# Mutating a minibinder against a DUF5063 domain-containing protein

The target, a DUF5063 domain-containing protein from Bacteroidota: MTTSQENPVASKGVLEMFTVAVEFCLFVEKASNYKRADILTYMQKMIPLLYLKGALLPTILPEYPEANERYVTEMQWEDIFTPLREKFGSLDNFPYYNYQEMDMEPPSKGSLAENLADIYQDLKDFTLLYQKNSLAAKENAVAELKRFFTSHWGSRLVETLHYIHHVLTEEE

The starting minibinder: EEESKKDVEERMAKMLKILEKVMSDGNLSGRSKAYLLDFIKELIKFQKDIESGFSFDDDDDDD

Predicted starting complex, target first:
């Protein structure tokens, strides 16, 4: 049982997640250059891939949690959100069921642009932290991405995909 | 469209540079690096297939 590459931060699953996350973030950063229907088609195919890779992330317990960092600021989030919101227009808002609320008034209201910007934020932070030449940074990057998969970007992927599927299959 | 295809190529070039940095900072074996490169190629092909869907008249003859 040597140090064969069972280091989780360099496992195939993490490397695949990193690669897909980089691609997603680069696309989203230039998404306003594409037609709305093309963005929806892209997301219909990429969201299931992101979800699969996120669901397969290994559990990592960072030895040095203080090496964790966040990168995407509120202004940078807005820079992603605003062009997407304009691109989606009337398609931007949709109803969804939020199972974590004890609400008396379902369904909840969602936004394609908000969801994609929120997903982008978590994935971009991961790609930037993982790129640091530091084992501690990489451990934190993977651990935080997995935690936020459960609490943040994973559910947003599902909400978004559910809605996009219906939009792409509707006649109008 | 021609701008969309150029965008895809630029994005893929950026992706490869980022991945090269990550591959160089770890103790990845030659086999792991080869695997990662193969995965990158399949992801690029996947992305190009998506982009071809943006143009309805594309054939299999990609240039």
């Amino acid at each position: 049982m040597t140090t064969s590459q069972e280091n989780p931060v360099a496992s195939k699953g993490v490397l695949e997640m990193f690669t897909v996350a980089v691609e997603f973030c680069l696309f989203v950063e230039k998404a306003s250059n594409y037609k709305r229907a093309d963005i929806l088609t892209y997301m219909q195919k990429m969201i299931p891939l992101l979800y699969l890779k996120g669901a397969l992330l290994p559990t990592i317990l960072p030895e040095y949690p203080e090496a964790n960092e966040r990168y995407v600021t509120e202004m940078q989030w807005e820079d992603i959100f605003t062009p997407l919101r304009e691109k989606f227009g009337s398609l931007d808002n949709f109803p969804y069921y939020n199972y974590q609320e004890m609400d008396m008034e379902p369904p909840s209201k969602g936004s394609l642009a908000e969801n994609l910007a929120d997903i982008y934020q978590d994935l971009k932070d991961f790609t930037l932290l993982y790129q640091k030449n530091s084992l501690a940074a990489k451990e934190n990057a993977v651990a935080e991405l997995k935690r936020f998969f459960t609490s943040h970007w994973g559910s947003r992927l599902v909400e978004t995909l559910h809605y996009i599927h219906h939009v792409l299959t509707e006649e109008e | 469209e021609e701008e969309s295809k150029k965008d895809v190529e630029e994005r893929m070039a950026k992706m490869l540079k980022i991945l090269e940095k990550v591959m160089s900072d770890g103790n990845l074996s030659g086999r792991s690096k080869a695997y990662l490169l193969d995965f990158i190629k399949e992801l690029i092909k996947f992305q190009k297939d998506i982009e071809s869907g943006f143009s309805f008249d594309d054939d299999d003859d990609d240039d």

The site was largely helical, with exposed hydrophobic target residues such as Phe18, Val22, Leu26 and Met46 lying among charged ones such as Glu16, Glu23 and Lys138. The binder laid two helices across it. Nothing was measured in the lab: every structure and every effect here came from computation. Each mutant was compared with the template, the best design up to that point.

## Aspartate 25 to leucine, phenylalanine 54 to arginine

Binder Asp25, in the first helix, touched target Asn133 and formed a salt bridge with Lys138. Binder Phe54, in the tail, lay against target Tyr34 and Asp38. Put simply, the pair was predicted to make the binder stick far less tightly, and the template stayed. Leu25 kept Asn133 but could not pair with the lysine, while Arg54 found no stable partner. Either loss could have been responsible.

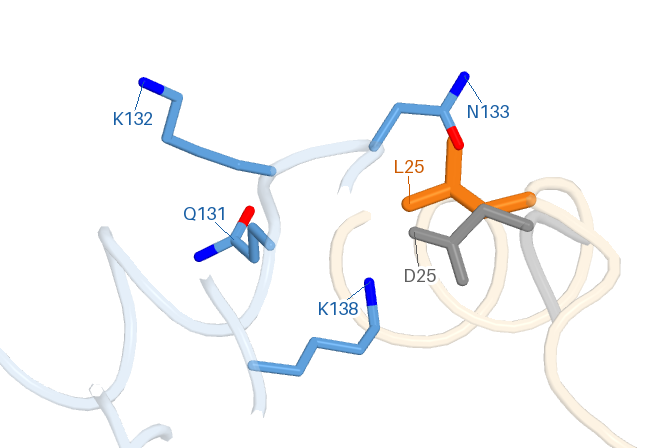
Aspartate 25 to leucine near target Asn133 and Lys138, with the old side chain gray, the new one orange and target residues blue. These views use one predicted model apiece and draw its polar contacts as dashes; the description keeps to bonds found in a majority of the models.

## Leucine 36 to methionine, glutamate 51 to aspartate

In the binder's second helix, Leu36 grazed target Leu15 and Thr19, and Glu51 brushed target Phe27. In this mutant the modelled interaction was preserved, and neither mutation was kept. Met36 settled against target Leu15 and Phe18, and Asp51 made no lasting contact. One greasy side chain apparently substituted for another.

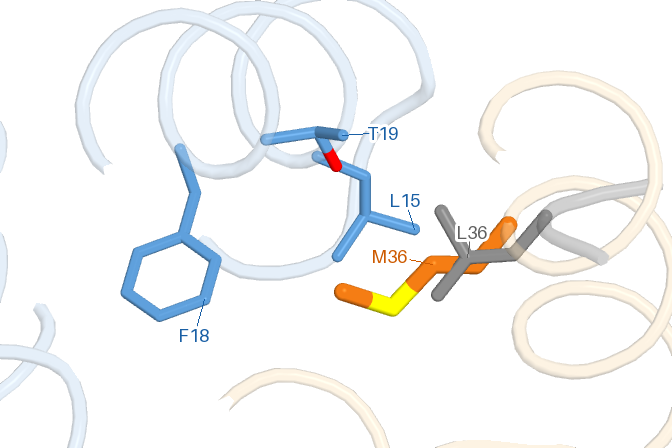
Leucine 36 to methionine, with target Leu15, Phe18 and Thr19.

## Asparagine 27 to leucine

Binder Asn27, in the loop between the helices, had no regular contact with the target. With leucine introduced, predicted binding improved, and this became the template. Leu27 rested on target Ser134, Leu135 and Lys138. It probably helped by covering the target's leucine and the aliphatic stem of the lysine, surfaces poorly suited to a polar amide.

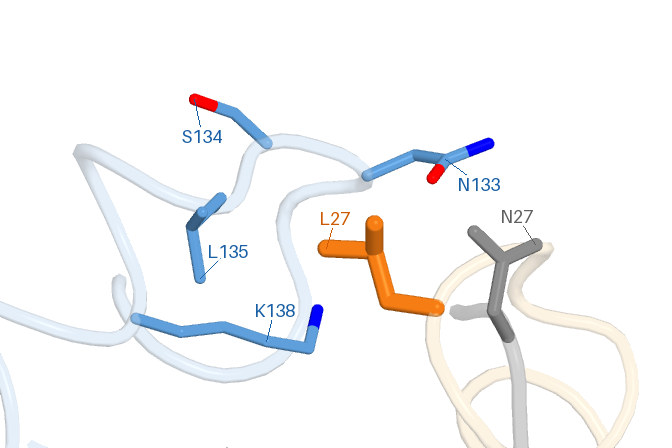
Asparagine 27 to leucine beside target Ser134, Leu135 and Lys138, with the old binder laid onto the new pose.

## Phenylalanine 54 to methionine, aspartate 59 to glutamate

In this template, binder Phe54 nestled among target Phe27, Tyr34, Asp38 and Tyr42, while binder Asp59 was free of the target. The mutant was predicted to stick much as before and was set aside. Met54 reached the same residues, and Glu59 stayed unengaged. This aromatic patch seemed to accept a hydrophobic partner without a ring.

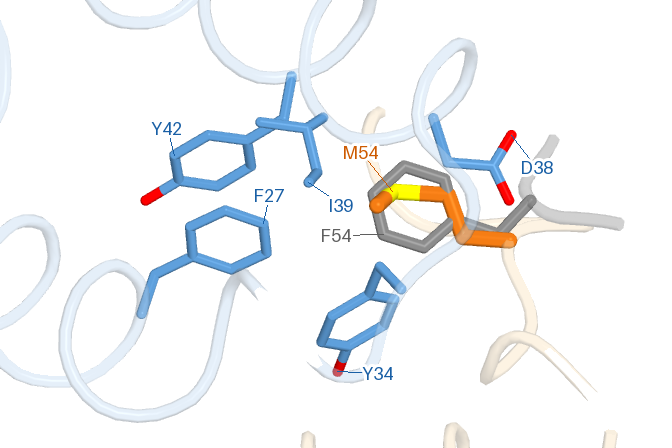
Phenylalanine 54 to methionine, with target Phe27, Tyr34, Asp38 and Tyr42.

## Leucine 16 to methionine, glutamine 47 to valine

Binder Leu16, in the first helix, had no steady target partner, and Gln47, in the second, leaned on target Glu23. In this mutant the computed interaction was strengthened, and both mutations were carried forward. Met16 remained off the interface and Val47 still touched Glu23, so the contacts did not explain the gain or assign it to either mutation.

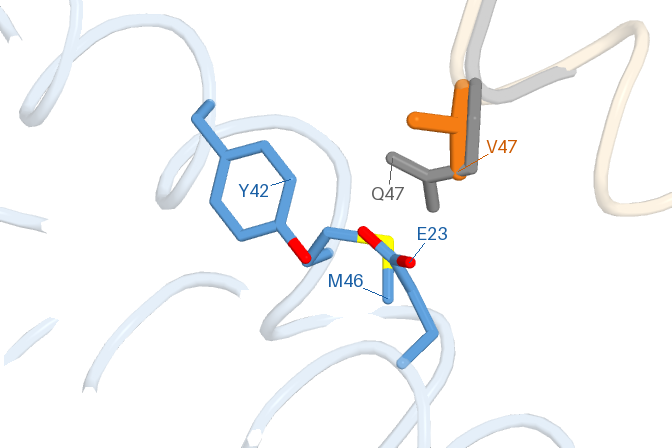
Glutamine 47 to valine, with target Glu23, Tyr42 and Met46.

## Leucine 19 to alanine, aspartate 49 to glutamate

Binder Leu19, in the first helix, touched target Phe18, while Asp49, in the second, made no consistent contact. With both replaced, predicted binding improved, giving a new template. Neither new side chain engaged the target, but binder Asp7 and Glu10 gained salt bridges to target Lys30. The smaller alanine may have let the helix reseat, although glutamate also favors helices more than aspartate does, and the two were never separated.

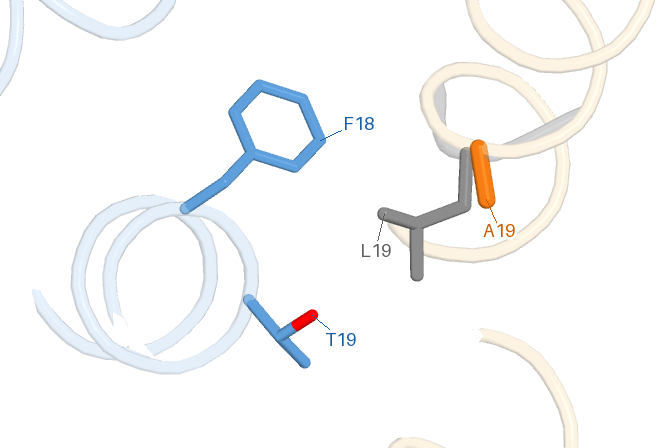
Leucine 19 to alanine, with target Phe18 and Thr19.

## Aspartate 7 to asparagine

Binder Asp7, early in the first helix, now paired with target Lys30 and hydrogen-bonded to Tyr34. Removing its charge left the expected grip about the same, and the template stood. Asn7 still lay against Tyr34, but the hydrogen bond went, as did the salt bridges from binder positions 7 and 10. Those bridges evidently counted for little, or a new hydrogen bond from binder Glu51 to Tyr34 compensated.

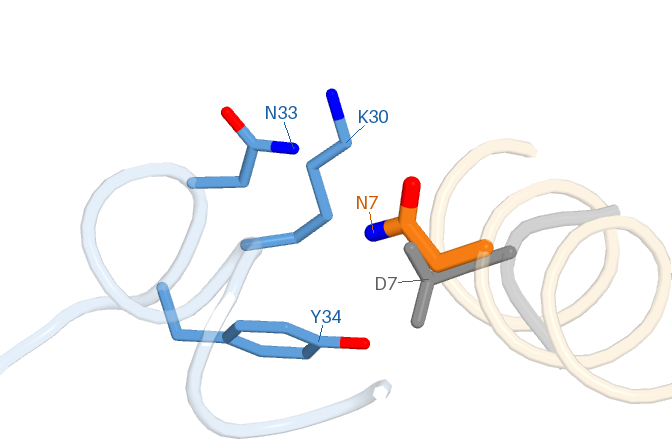
Aspartate 7 to asparagine, with target Lys30, Asn33 and Tyr34.

## Arginine 31 to glutamate

Binder Arg31, at the start of the second helix, had no persistent target contact. In the glutamate mutant the predicted interaction was preserved, and the mutation was not adopted. Glu31 also stayed clear of the target, presumably why reversing the charge mattered so little.

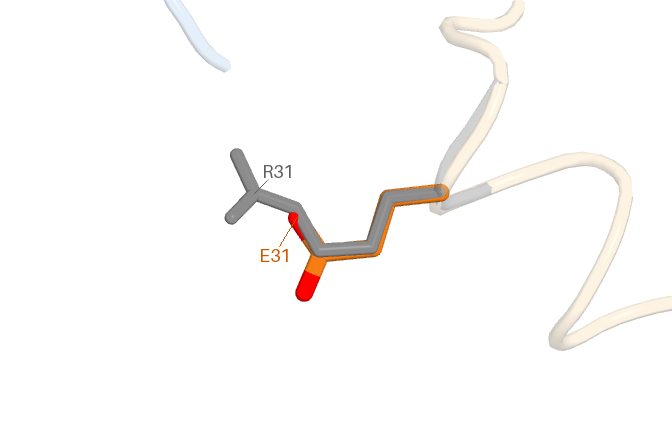
Arginine 31 to glutamate, with no target residue near enough to draw.

## Serine 4 to alanine, methionine 15 to leucine

In the binder's first helix, Ser4 was off the interface and Met15 lay across target Thr19, Val22 and Glu23. With both mutations introduced, modelled binding stayed about level, so the template remained. Ala4 skimmed target Tyr34, and Leu15 kept Thr19 and Val22, which suggested that leucine supplied enough hydrophobic cover.

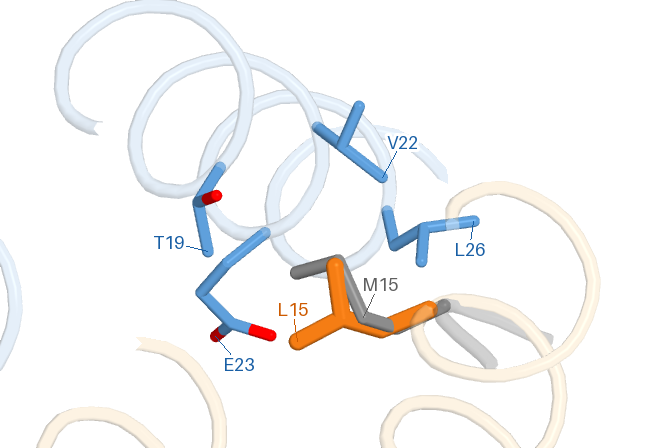
Methionine 15 to leucine, with target Thr19, Val22, Glu23 and Leu26.

## Leucine 36 to glutamate

Binder Leu36 sat against target Leu15 in this template. Put simply, glutamate here was predicted to make the binder stick less tightly, and it was discarded. Glu36 kept that contact and even hydrogen-bonded to target Thr19. The bond probably could not repay the cost of stripping water from a carboxylate beside a hydrophobic patch, where methionine had been tolerated.

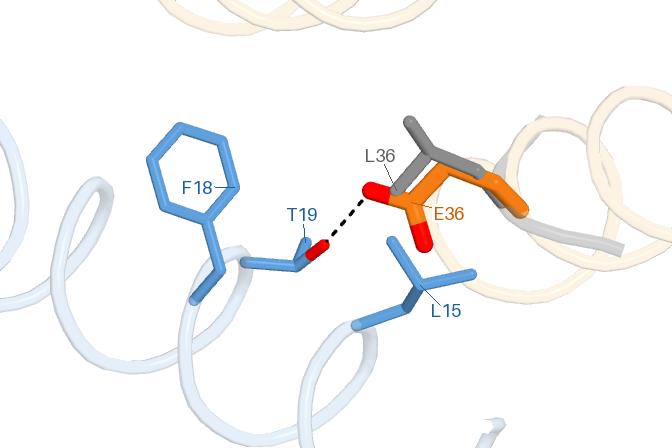
Leucine 36 to glutamate, with target Leu15, Phe18 and Thr19.

## Lysine 14 to leucine, isoleucine 18 to alanine

In the binder's first helix, Lys14 touched target Leu26, and Ile18 spanned target Phe18, Val22 and Gln131. In the double mutant the computed interaction held steady, and neither mutation was retained. Leu14 still met Leu26, while Ala18 reached only Val22. Either the isoleucine's bulk was dispensable or the new leucine offset its loss.

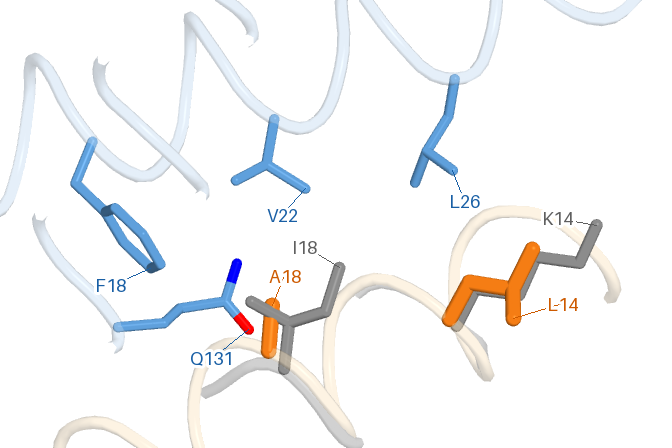
Lysine 14 to leucine and isoleucine 18 to alanine, with target Phe18, Val22, Leu26 and Gln131.

## Glutamate 3 to aspartate, isoleucine 18 to alanine

Here binder Ile18, with those same contacts, was trimmed alongside Glu3, which lay away from the target. Predicted binding stayed about the same, as did the template. Asp3 found no partner, and Ala18 touched target Phe18 and Val22. Since Leu14 was absent this time, a large side chain at binder position 18 looked unnecessary.

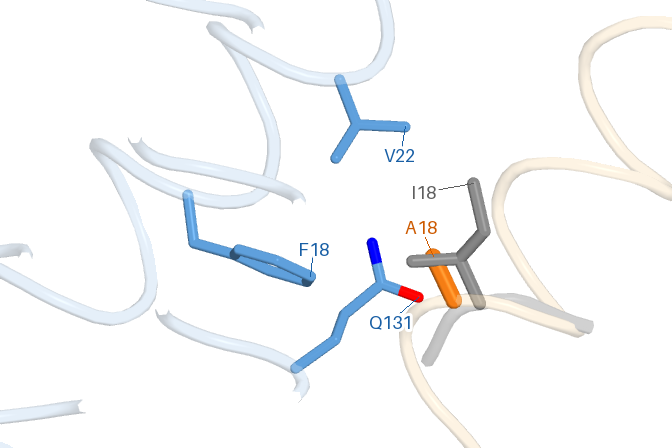
Isoleucine 18 to alanine, with target Phe18, Val22 and Gln131.

## Aspartate 25 to glycine, leucine 36 to glutamine

Binder Asp25 still held target Asn133 and Lys138, and binder Leu36 covered target Leu15. The pair was expected to loosen the binder's hold and was dropped. Gly25 lost the salt bridge and only grazed Asn133, while Gln36 put a polar amide against Leu15. Both echoed earlier setbacks at these positions, but their shares could not be separated.

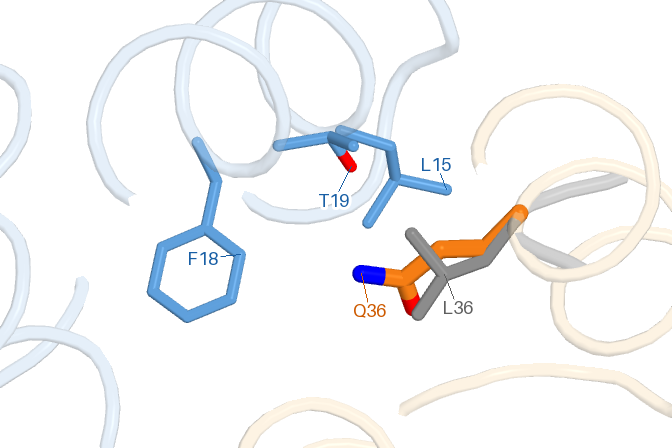
Leucine 36 to glutamine, with target Leu15, Phe18 and Thr19.

## Lysine 14 to leucine, serine 32 to glutamine

Binder Lys14 lay on target Leu26, and Ser32, early in the binder's second helix, only brushed target Ala10 and Leu15. In this mutant the modelled interaction was preserved, and the template was unchanged. Leu14 kept its partner, while Gln32 reached Ala10 and hydrogen-bonded to its backbone. A bond at the rim may simply have replaced one with water.

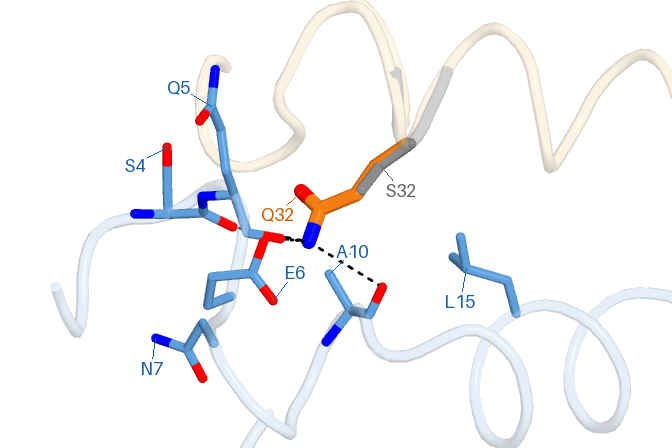
Serine 32 to glutamine, with target Asn7, Ala10 and Leu15.

## Aspartate 60 to tyrosine

Binder Asp60, in the acidic tail, made glancing contact with target Lys35. With tyrosine introduced, predicted binding hardly moved, and the mutation was left behind. Tyr60 came no more firmly against the lysine, perhaps because the tail was too mobile to seat a ring.

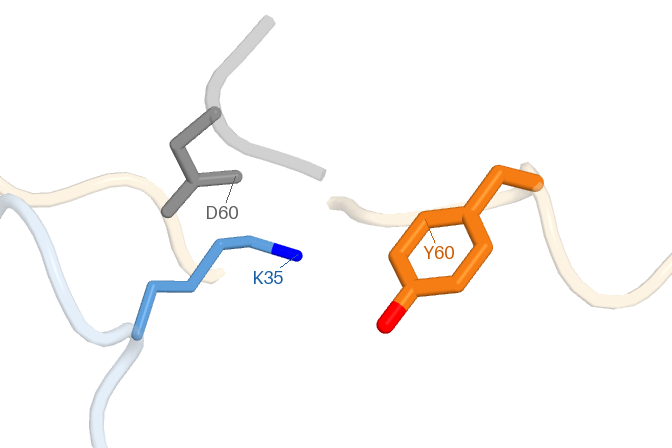
Aspartate 60 to tyrosine near target Lys35, with the old binder laid onto the new pose.

## Serine 32 to glutamine, leucine 43 to isoleucine

Binder Ser32 skirted target Ala10 and Leu15, while Leu43, midway along the binder's second helix, covered target Thr19, Val20 and Glu23. The mutant was predicted to stick just as before and did not replace the template. Gln32 again bonded to the Ala10 backbone, and Ile43 kept the leucine's contacts, suggesting that either branching pattern fitted.

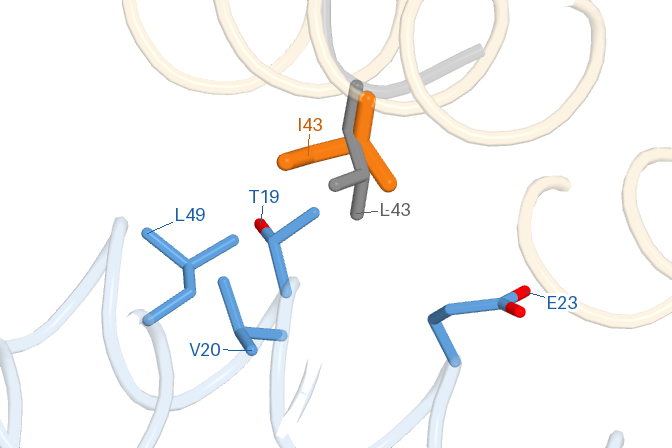
Leucine 43 to isoleucine, with target Thr19, Val20, Glu23 and Leu49.

## The resulting design

The best design carried leucine 16 to methionine, leucine 19 to alanine, asparagine 27 to leucine, glutamine 47 to valine and aspartate 49 to glutamate. Its predicted binding was far better than that of the start, with a confidently modelled interface.

Its sequence: EEESKKDVEERMAKMMKIAEKVMSDGLLSGRSKAYLLDFIKELIKFVKEIESGFSFDDDDDDD

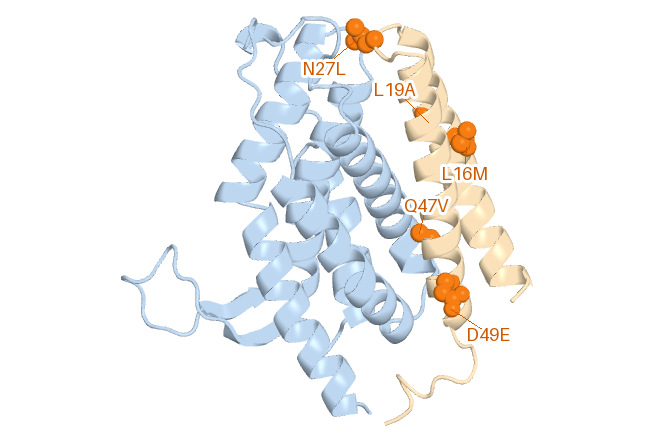
The whole final complex, with the target pale blue, the binder pale orange and side chains that differ from the start as orange spheres.

## What this target wants from a binder

The predictions favored a hydrophobic face along the target helix running from Leu15 to Phe27, supplied by binder positions 15, 18, 22, 36, 39 and 43, with Phe46 and Ile50 reaching the neighboring helix. Exact shape was negotiable: leucine or methionine served at 15 and 36, leucine or isoleucine at 43, and even alanine at 18. At the ends of the site, the models favored leucine at binder position 27 against target Leu135, the only gain traced to a single mutation, and accepted phenylalanine or methionine at 54 against the target's aromatic patch.

Among polar contacts, binder Asp25 opposite target Lys138 looked worth keeping, though it was never mutated alone. Binder Arg11, paired with target Glu23, and Tyr35, bonded to target Glu16, went untested. Ala19 with Glu49, and Met16 with Val47, were favored only as pairs.

The predictions argued against glutamate at binder position 36 and, less conclusively, against glutamine there, arginine at 54 or removing the acid at 25. Extra hydrogen bonds at the rim and mutations in the acidic tail brought no computed benefit.